Scientist: The target is the ATP synthase epsilon chain from Gammaproteobacteria: MDKCFRLNIVTTETKIYSGDSRKLIVTGVLGELEILYNHTPFLTSLAIGPIWFEDSSGKLNSFIMLGGILEVQPTVSTILGDSVIRADNLDEAAAIEAKANSERIFSKKGSNIDYAKVKNELAVAVAQLRLIRKLKDKR

The starting design is a 63-residue minibinder: SDDDAKIKYIAYLRLIISRMMYLVNKLLKKGKKNGDLSPEEQENYRFIKKKLKRYAKKVDKLQ

Folding the sequences together gives this model.
Amino acid sequence: MDKCFRLNIVTTETKIYSGDSRKLIVTGVLGELEILYNHTPFLTSLAIGPIWFEDSSGKLNSFIMLGGILEVQPTVSTILGDSVIRADNLDEAAAIEAKANSERIFSKKGSNIDYAKVKNELAVAVAQLRLIRKLKDKR
Amino acid sequence: SDDDAKIKYIAYLRLIISRMMYLVNKLLKKGKKNGDLSPEEQENYRFIKKKLKRYAKKVDKLQ
Repeated sequence: MDKCFRLNIVTTETKIYSGDSRKLIVTGVLGELEILYNHTPFLTSLAIGPIWFEDSSGKLNSFIMLGGILEVQPTVSTILGDSVIRADNLDEAAAIEAKANSERIFSKKGSNIDYAKVKNELAVAVAQLRLIRKLKDKR
Repeated sequence: SDDDAKIKYIAYLRLIISRMMYLVNKLLKKGKKNGDLSPEEQENYRFIKKKLKRYAKKVDKLQ
């Protein structure tokens, strides 16, 4: 019998999820993290990347988190963030183009380039492609 | 050492607190600019602020 923990995924504008979950997978700054029931207390920043969670009906849900905070307690986990990209809005061709464009800009040394912005755009594109590939593999 | 680990932990908590403050401040600025926050935004503000206060208190106790 798999135990559930309470999962809250809250952004500044909306509460994306509040309910039971059996599994949460996030992109930490040092790598992928998996959270299950009775996980030891933990607090970390989240990188731009996929989030997966199993909702109360047993359905796997996923989206791209554009940074945030994960707080883990044994029976309650909370994600706080600002912006997300929903799985329904993923576009593989657009993500491939965005990745290629960002990489091209990095290969050039220009005086008017906001490299922090381009780095974030690249991270978003890579995260989308990673999620798209995982969704295809589950078929 | 144990002292070095504690110092790094406090610094890490302050970075996390700083990120929570960013979220709270973003909601405060929206409220001032656009009038009142929506009921959902108000609930999210209270929720994030409560966690921010808890971690700020934790840092104070560790010092």

How does it sit?

Colleague: Two helices lie across the target's strands and neighbouring loops. On helix 1, I16, M20 and L23 cover a patch that includes target L43, I69 and L80, while K26 forms a salt bridge with target D82. On helix 2, F47 and I48 meet target L80, and K51 and Y55 engage target E71. The structures come from models, and every binding outcome is a prediction from scoring them, not a measurement.

Scientist: What happens with M20->F, L27->I, F47->I and K51->V in the binder?

Colleague: That mutant is a far poorer predicted binder, with no reliable placement. Binder F47 normally covers target N8, V10, T78 and L80, and K51 pairs with target E71. Losing the ring and the charge may matter, but the four substitutions can't be separated.

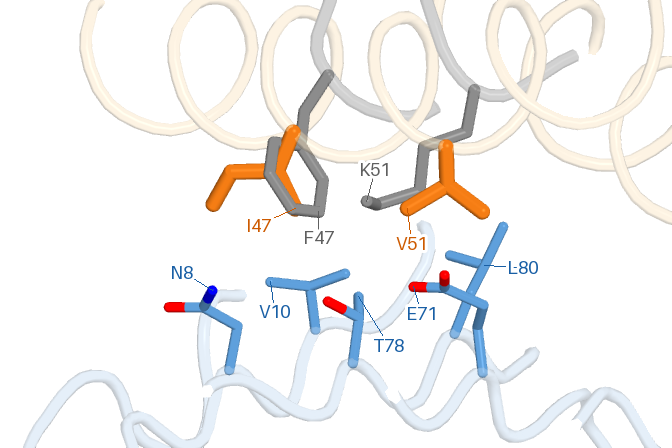
F47->I and K51->V near target V10, E71 and L80, with old side chains gray, new ones orange and target residues blue. Throughout, dashed lines are the polar contacts of just the one model drawn; only those that persist from model to model count as bonds in the text.

Scientist: And N44->R alone?

Colleague: Predicted binding is much weaker, and again the pose is uncertain. The binder's asparagine touches target V10 and hydrogen-bonds to the T11 backbone. The longer arginine may not fit in these surroundings.

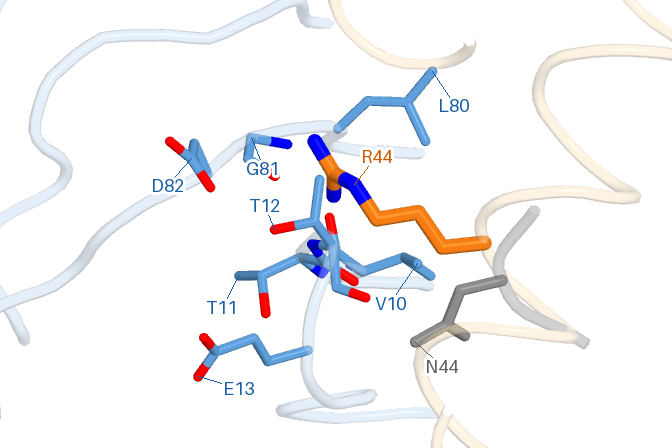
N44->R laid onto the earlier pose, near target V10, T11 and T12.

Scientist: What about Y12->H, on helix 1?

Colleague: It is predicted to bind more tightly and becomes the current lead. Tyrosine hydrogen-bonds to target T44 and the backbone of L43 and S45, while histidine keeps only the L43 bond. The contacts don't explain the gain, though a smaller polar ring may sit more comfortably.

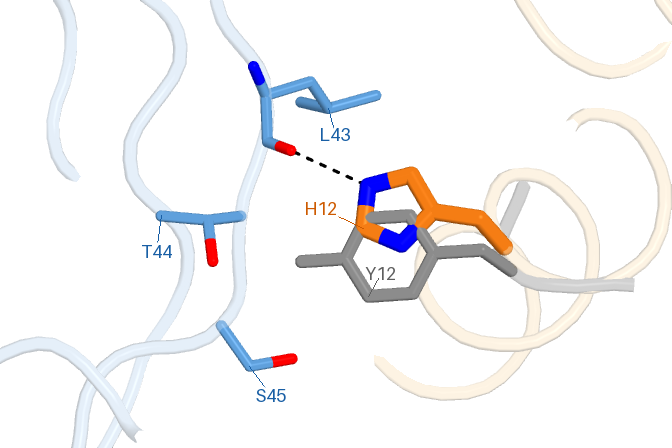
Y12->H beside target L43, T44 and S45.

Scientist: Then H12->W?

Colleague: This one is inferior by the score. Tryptophan rests against target T44 but loses the L43 backbone bond. With the tyrosine result, that suggests a compact hydrogen-bonding ring suits this spot. Histidine stays.

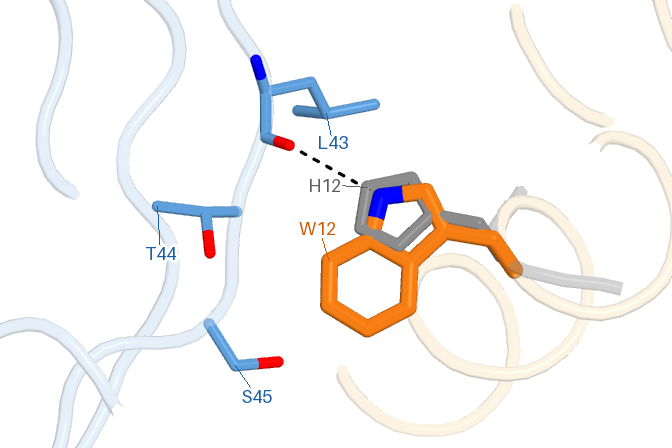
H12->W beside target L43, T44 and S45.

Scientist: How do D2->E and I16->M fare together?

Colleague: They give a better predicted binder, now the current lead. Binder position 2 has no lasting target contact either way. M16 keeps isoleucine's contacts with target L43 and T44 but leaves I69. A flexible, unbranched chain might settle more easily there, although neither substitution is isolated.

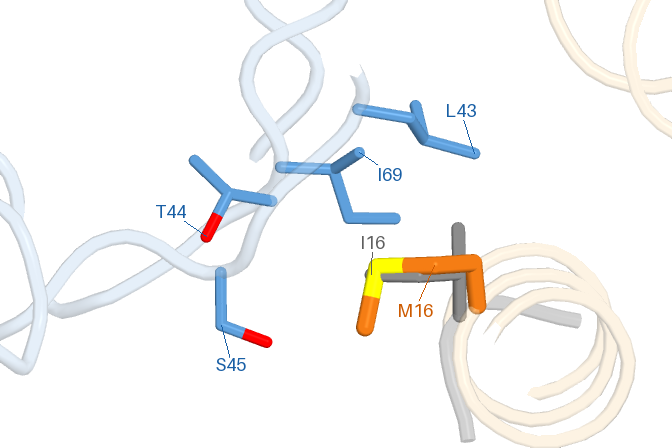
I16->M near target L43, T44 and I69.

Scientist: What of M20->Q, E41->S, F47->I and K51->Y?

Colleague: The mutant is predicted to bind far more weakly, and it adopts another pose. Binder Q20 and I47 only graze the target, S41 has no stable contact, and Y51 lies by target I69 and D82 instead of E71. Weakening the hydrophobic face plausibly lets the helices move, so the current lead stands.

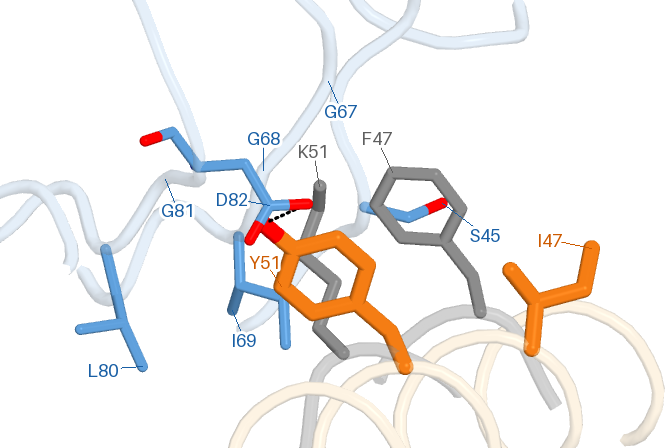
K51->Y and F47->I near target S45, I69 and D82, with the old binder laid onto the new pose.

Scientist: And M20->F, N44->H, F47->S and Y55->M?

Colleague: Predicted binding is weaker, again in a different pose. Binder F20 finds target L80 and its neighbours, but S47 loses the ring's contacts. H44 moves to target T44 and S45, and M55 gives up tyrosine's hydrogen bond to target E71. The new contacts apparently don't repay those lost.

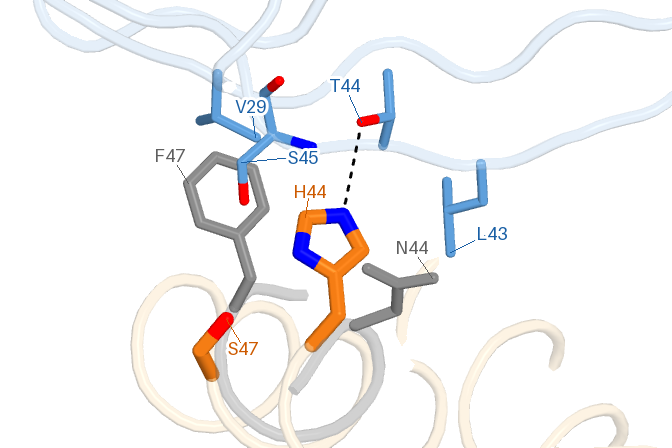
N44->H and F47->S near target L43, T44 and S45, with the old binder laid onto the new pose.

Scientist: What does I48->F do?

Colleague: Predicted binding is essentially unchanged. The ring extends from target L80 to V10, T11 and T12, and binder M20 and K51 also reach L80. However, binder F47 loses target N8 and K51 loses T78, so gains and losses may cancel. The current lead keeps isoleucine.

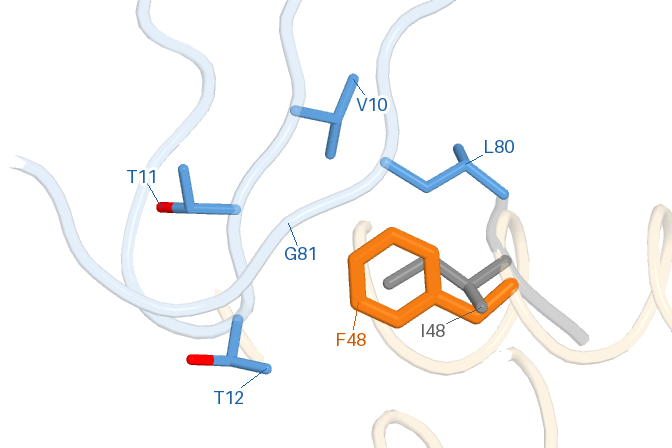
I48->F among target V10, T11, T12 and L80.

Scientist: And K51->I?

Colleague: It is about level by the score, so it isn't kept. The salt bridge to target E71 goes, but isoleucine touches T78 and L80, and binder M20 gains L80. Hydrophobic contact seems able to replace the charge pair.

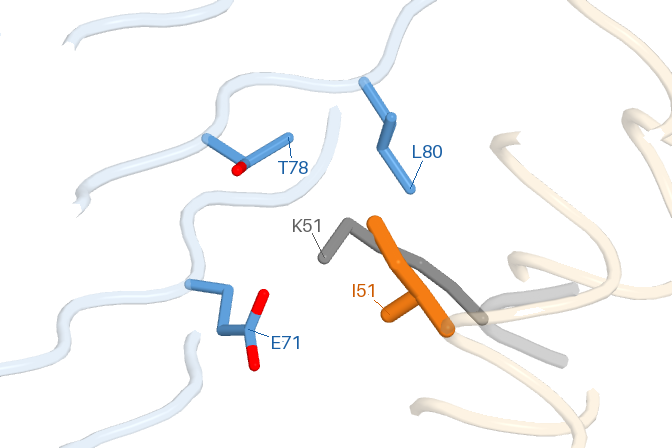
K51->I near target E71, T78 and L80.

Scientist: How about L23->Y with F47->V?

Colleague: That pair makes a much poorer predicted binder, with a changed pose. Binder L23 sits among target T12, L80, G81 and D82, whereas Y23 ends up at L43. V47 touches target S45, away from the phenylalanine's site. Extra bulk at one position or too little at the other could be responsible.

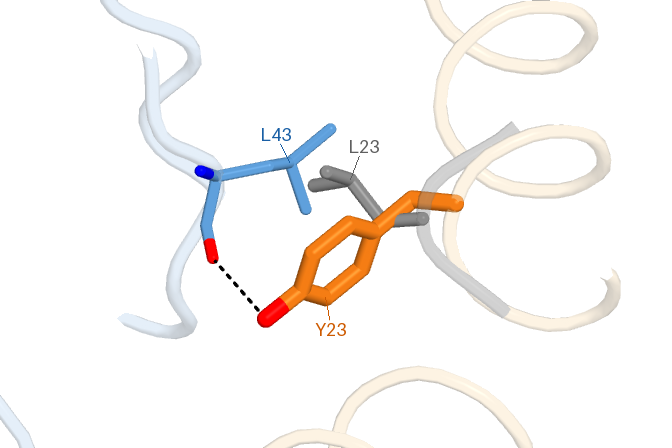
L23->Y by target L43, with the old binder laid onto the new pose.

Scientist: What about H12->L, K26->E, E40->Y and E41->N?

Colleague: The mutant is far inferior by the score, with no dependable pose. Leucine can't make histidine's hydrogen bond, and binder E26 would face the like-charged target D82. Replacing binder E40 also removes the group that bonds to target T14 and K15. Any of these could contribute.

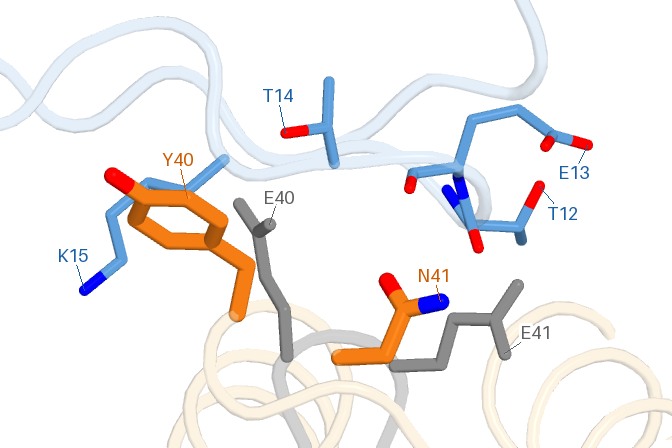
E40->Y and E41->N near target T12, E13, T14 and K15.

Scientist: And L27->F with E40->K?

Colleague: It is predicted to bind more weakly. Binder F27 touches target T12 just as leucine does, but K40 loses the hydrogen bonds to target T14 and the K15 backbone. The charge reversal, close to a target lysine, is the likelier cause, though it isn't isolated.

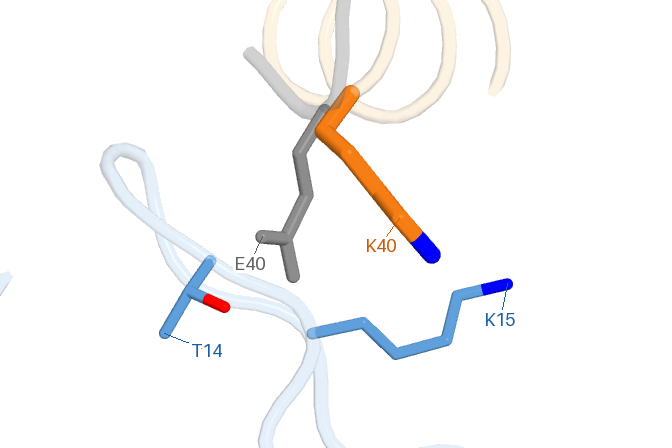
E40->K near target T14 and K15.

Scientist: What happens with R19->E?

Colleague: It is a comparable predicted binder, and the current lead keeps arginine. Both side chains hydrogen-bond to target S45 and lie against I69, so reach and polarity appear to matter more than charge.

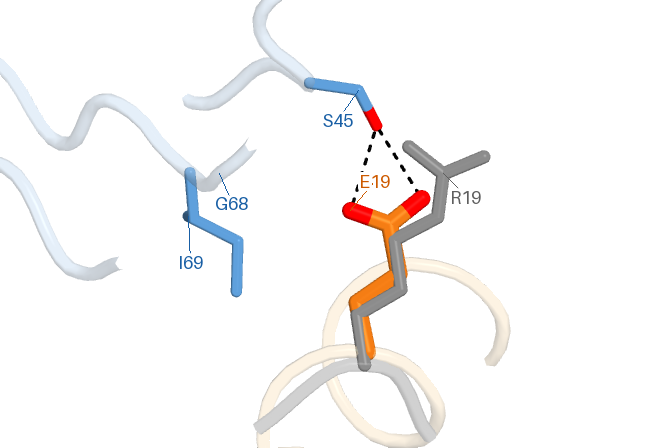
R19->E beside target S45, G68 and I69.

Scientist: And E40->N with F47->M?

Colleague: Predicted binding is far weaker. The shorter binder N40 only brushes target K15. M47 keeps target V10 and T78 but loses N8 and L80, and binder L23 loses target G81. Methionine may be a poor stand-in for the broad ring, though position 40 could share the blame.

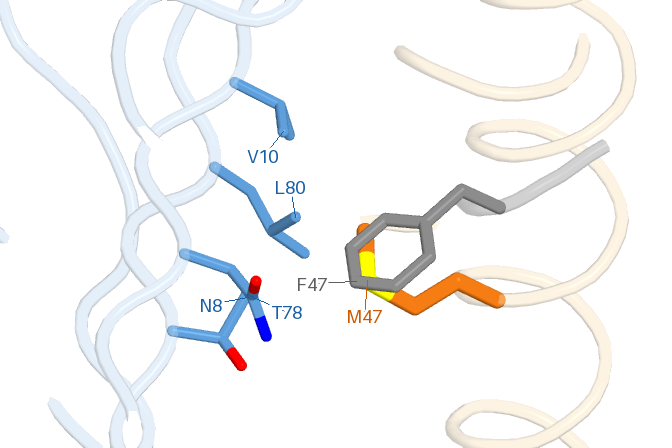
F47->M near target N8, V10, T78 and L80.

Scientist: What about L27->I, N44->R, I48->F and K51->F?

Colleague: This mutant is superior by the score and becomes the current lead. Binder R44 lies along target V10, E13 and T14, hydrogen-bonding to the backbone of T12 and E13. F48 covers target V10, T11 and L80, F51 covers E71, T78 and L80, and I27 stays on T12. Binder K30 gains a salt bridge to target E13, while E40 loses T14.

Scientist: Yet N44->R alone is very unfavorable, and I48->F is neutral.

Colleague: Yes, so context seems to matter. The rings clustered around target L80 may position the arginine, but the earlier helix 1 changes are present too. No single substitution can take the credit.

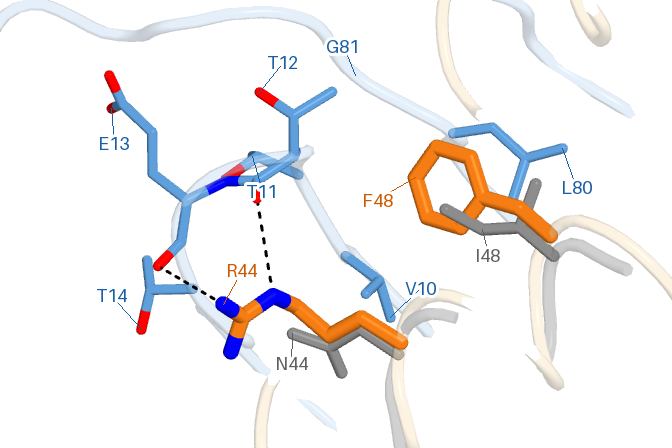
N44->R and I48->F near target V10, T12, E13 and L80.

Scientist: How about R44->H, F48->M, F51->D and R54->H?

Colleague: It is predicted to bind much more weakly, and no convincing pose emerges. Histidine lacks arginine's reach, and two aromatic rings disappear. Binder D51 would put an acid near target E71 just as the R54 salt bridge to it is removed, which probably compounds the loss.

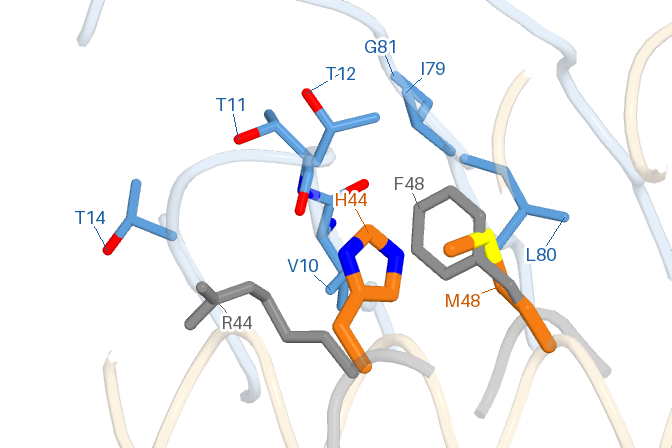
R44->H and F48->M laid onto the earlier pose, near target V10, T12 and L80.

Scientist: And L23->I, E43->D, R44->Q and F48->I?

Colleague: The result is a far poorer predicted binder in a shifted pose. Binder Q44 moves to target S45 and I69, I48 to I69 and L80, and I23 to L43 and E71. Binder D43 has no lasting contact, and K30 loses its salt bridge. The hold on the target's T12–E13 loop seems to give way.

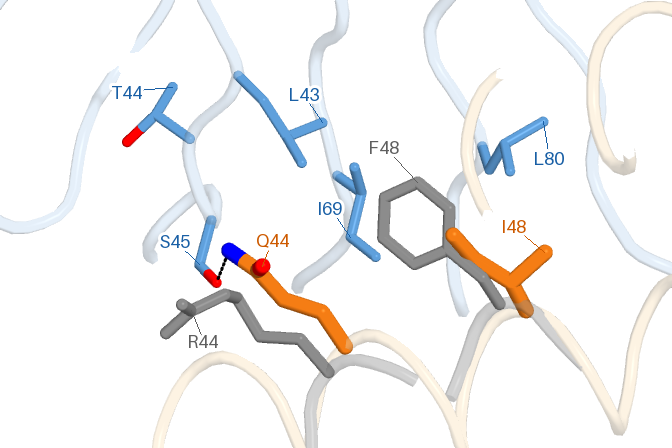
R44->Q and F48->I near target S45, I69 and L80, with the old binder laid onto the new pose.

Scientist: Which design is best overall?

Colleague: The current lead, carrying D2->E, Y12->H, I16->M, L27->I, N44->R, I48->F and K51->F. Its predicted binding is far stronger than the starting design's, and its interface is modelled with confidence.

The sequence is: SEDDAKIKYIAHLRLMISRMMYLVNKILKKGKKNGDLSPEEQERYRFFKKFLKRYAKKVDKLQ

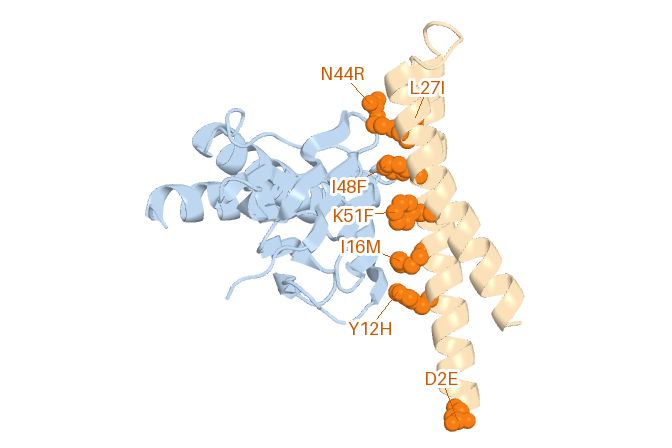
The final complex, with the target pale blue, the binder pale orange and side chains that differ from the start as orange spheres.

Scientist: So what does this target want?

Colleague: The predictions favor hydrophobic cover over target V10, T78 and L80, supplied by binder F47, F48 and F51 with L23 alongside. Every mutant replacing F47 fares worse, although each carries other changes too. Binder M16 and M20 cover the patch around target L43, and position 12 prefers a compact ring that bonds to the L43 backbone.

Around the rim, they favor binder K26, K30 and R54 opposite target D82, E13 and E71, with Y55 also bonding to E71. Binder R44 suits the target's loop backbone, but so far only in the combination that includes the added rings, while position 19 accepts either charge. They argue against shrinking the hydrophobic face or making it polar, placing acids opposite the target's acids, and putting a bulky ring at binder position 12.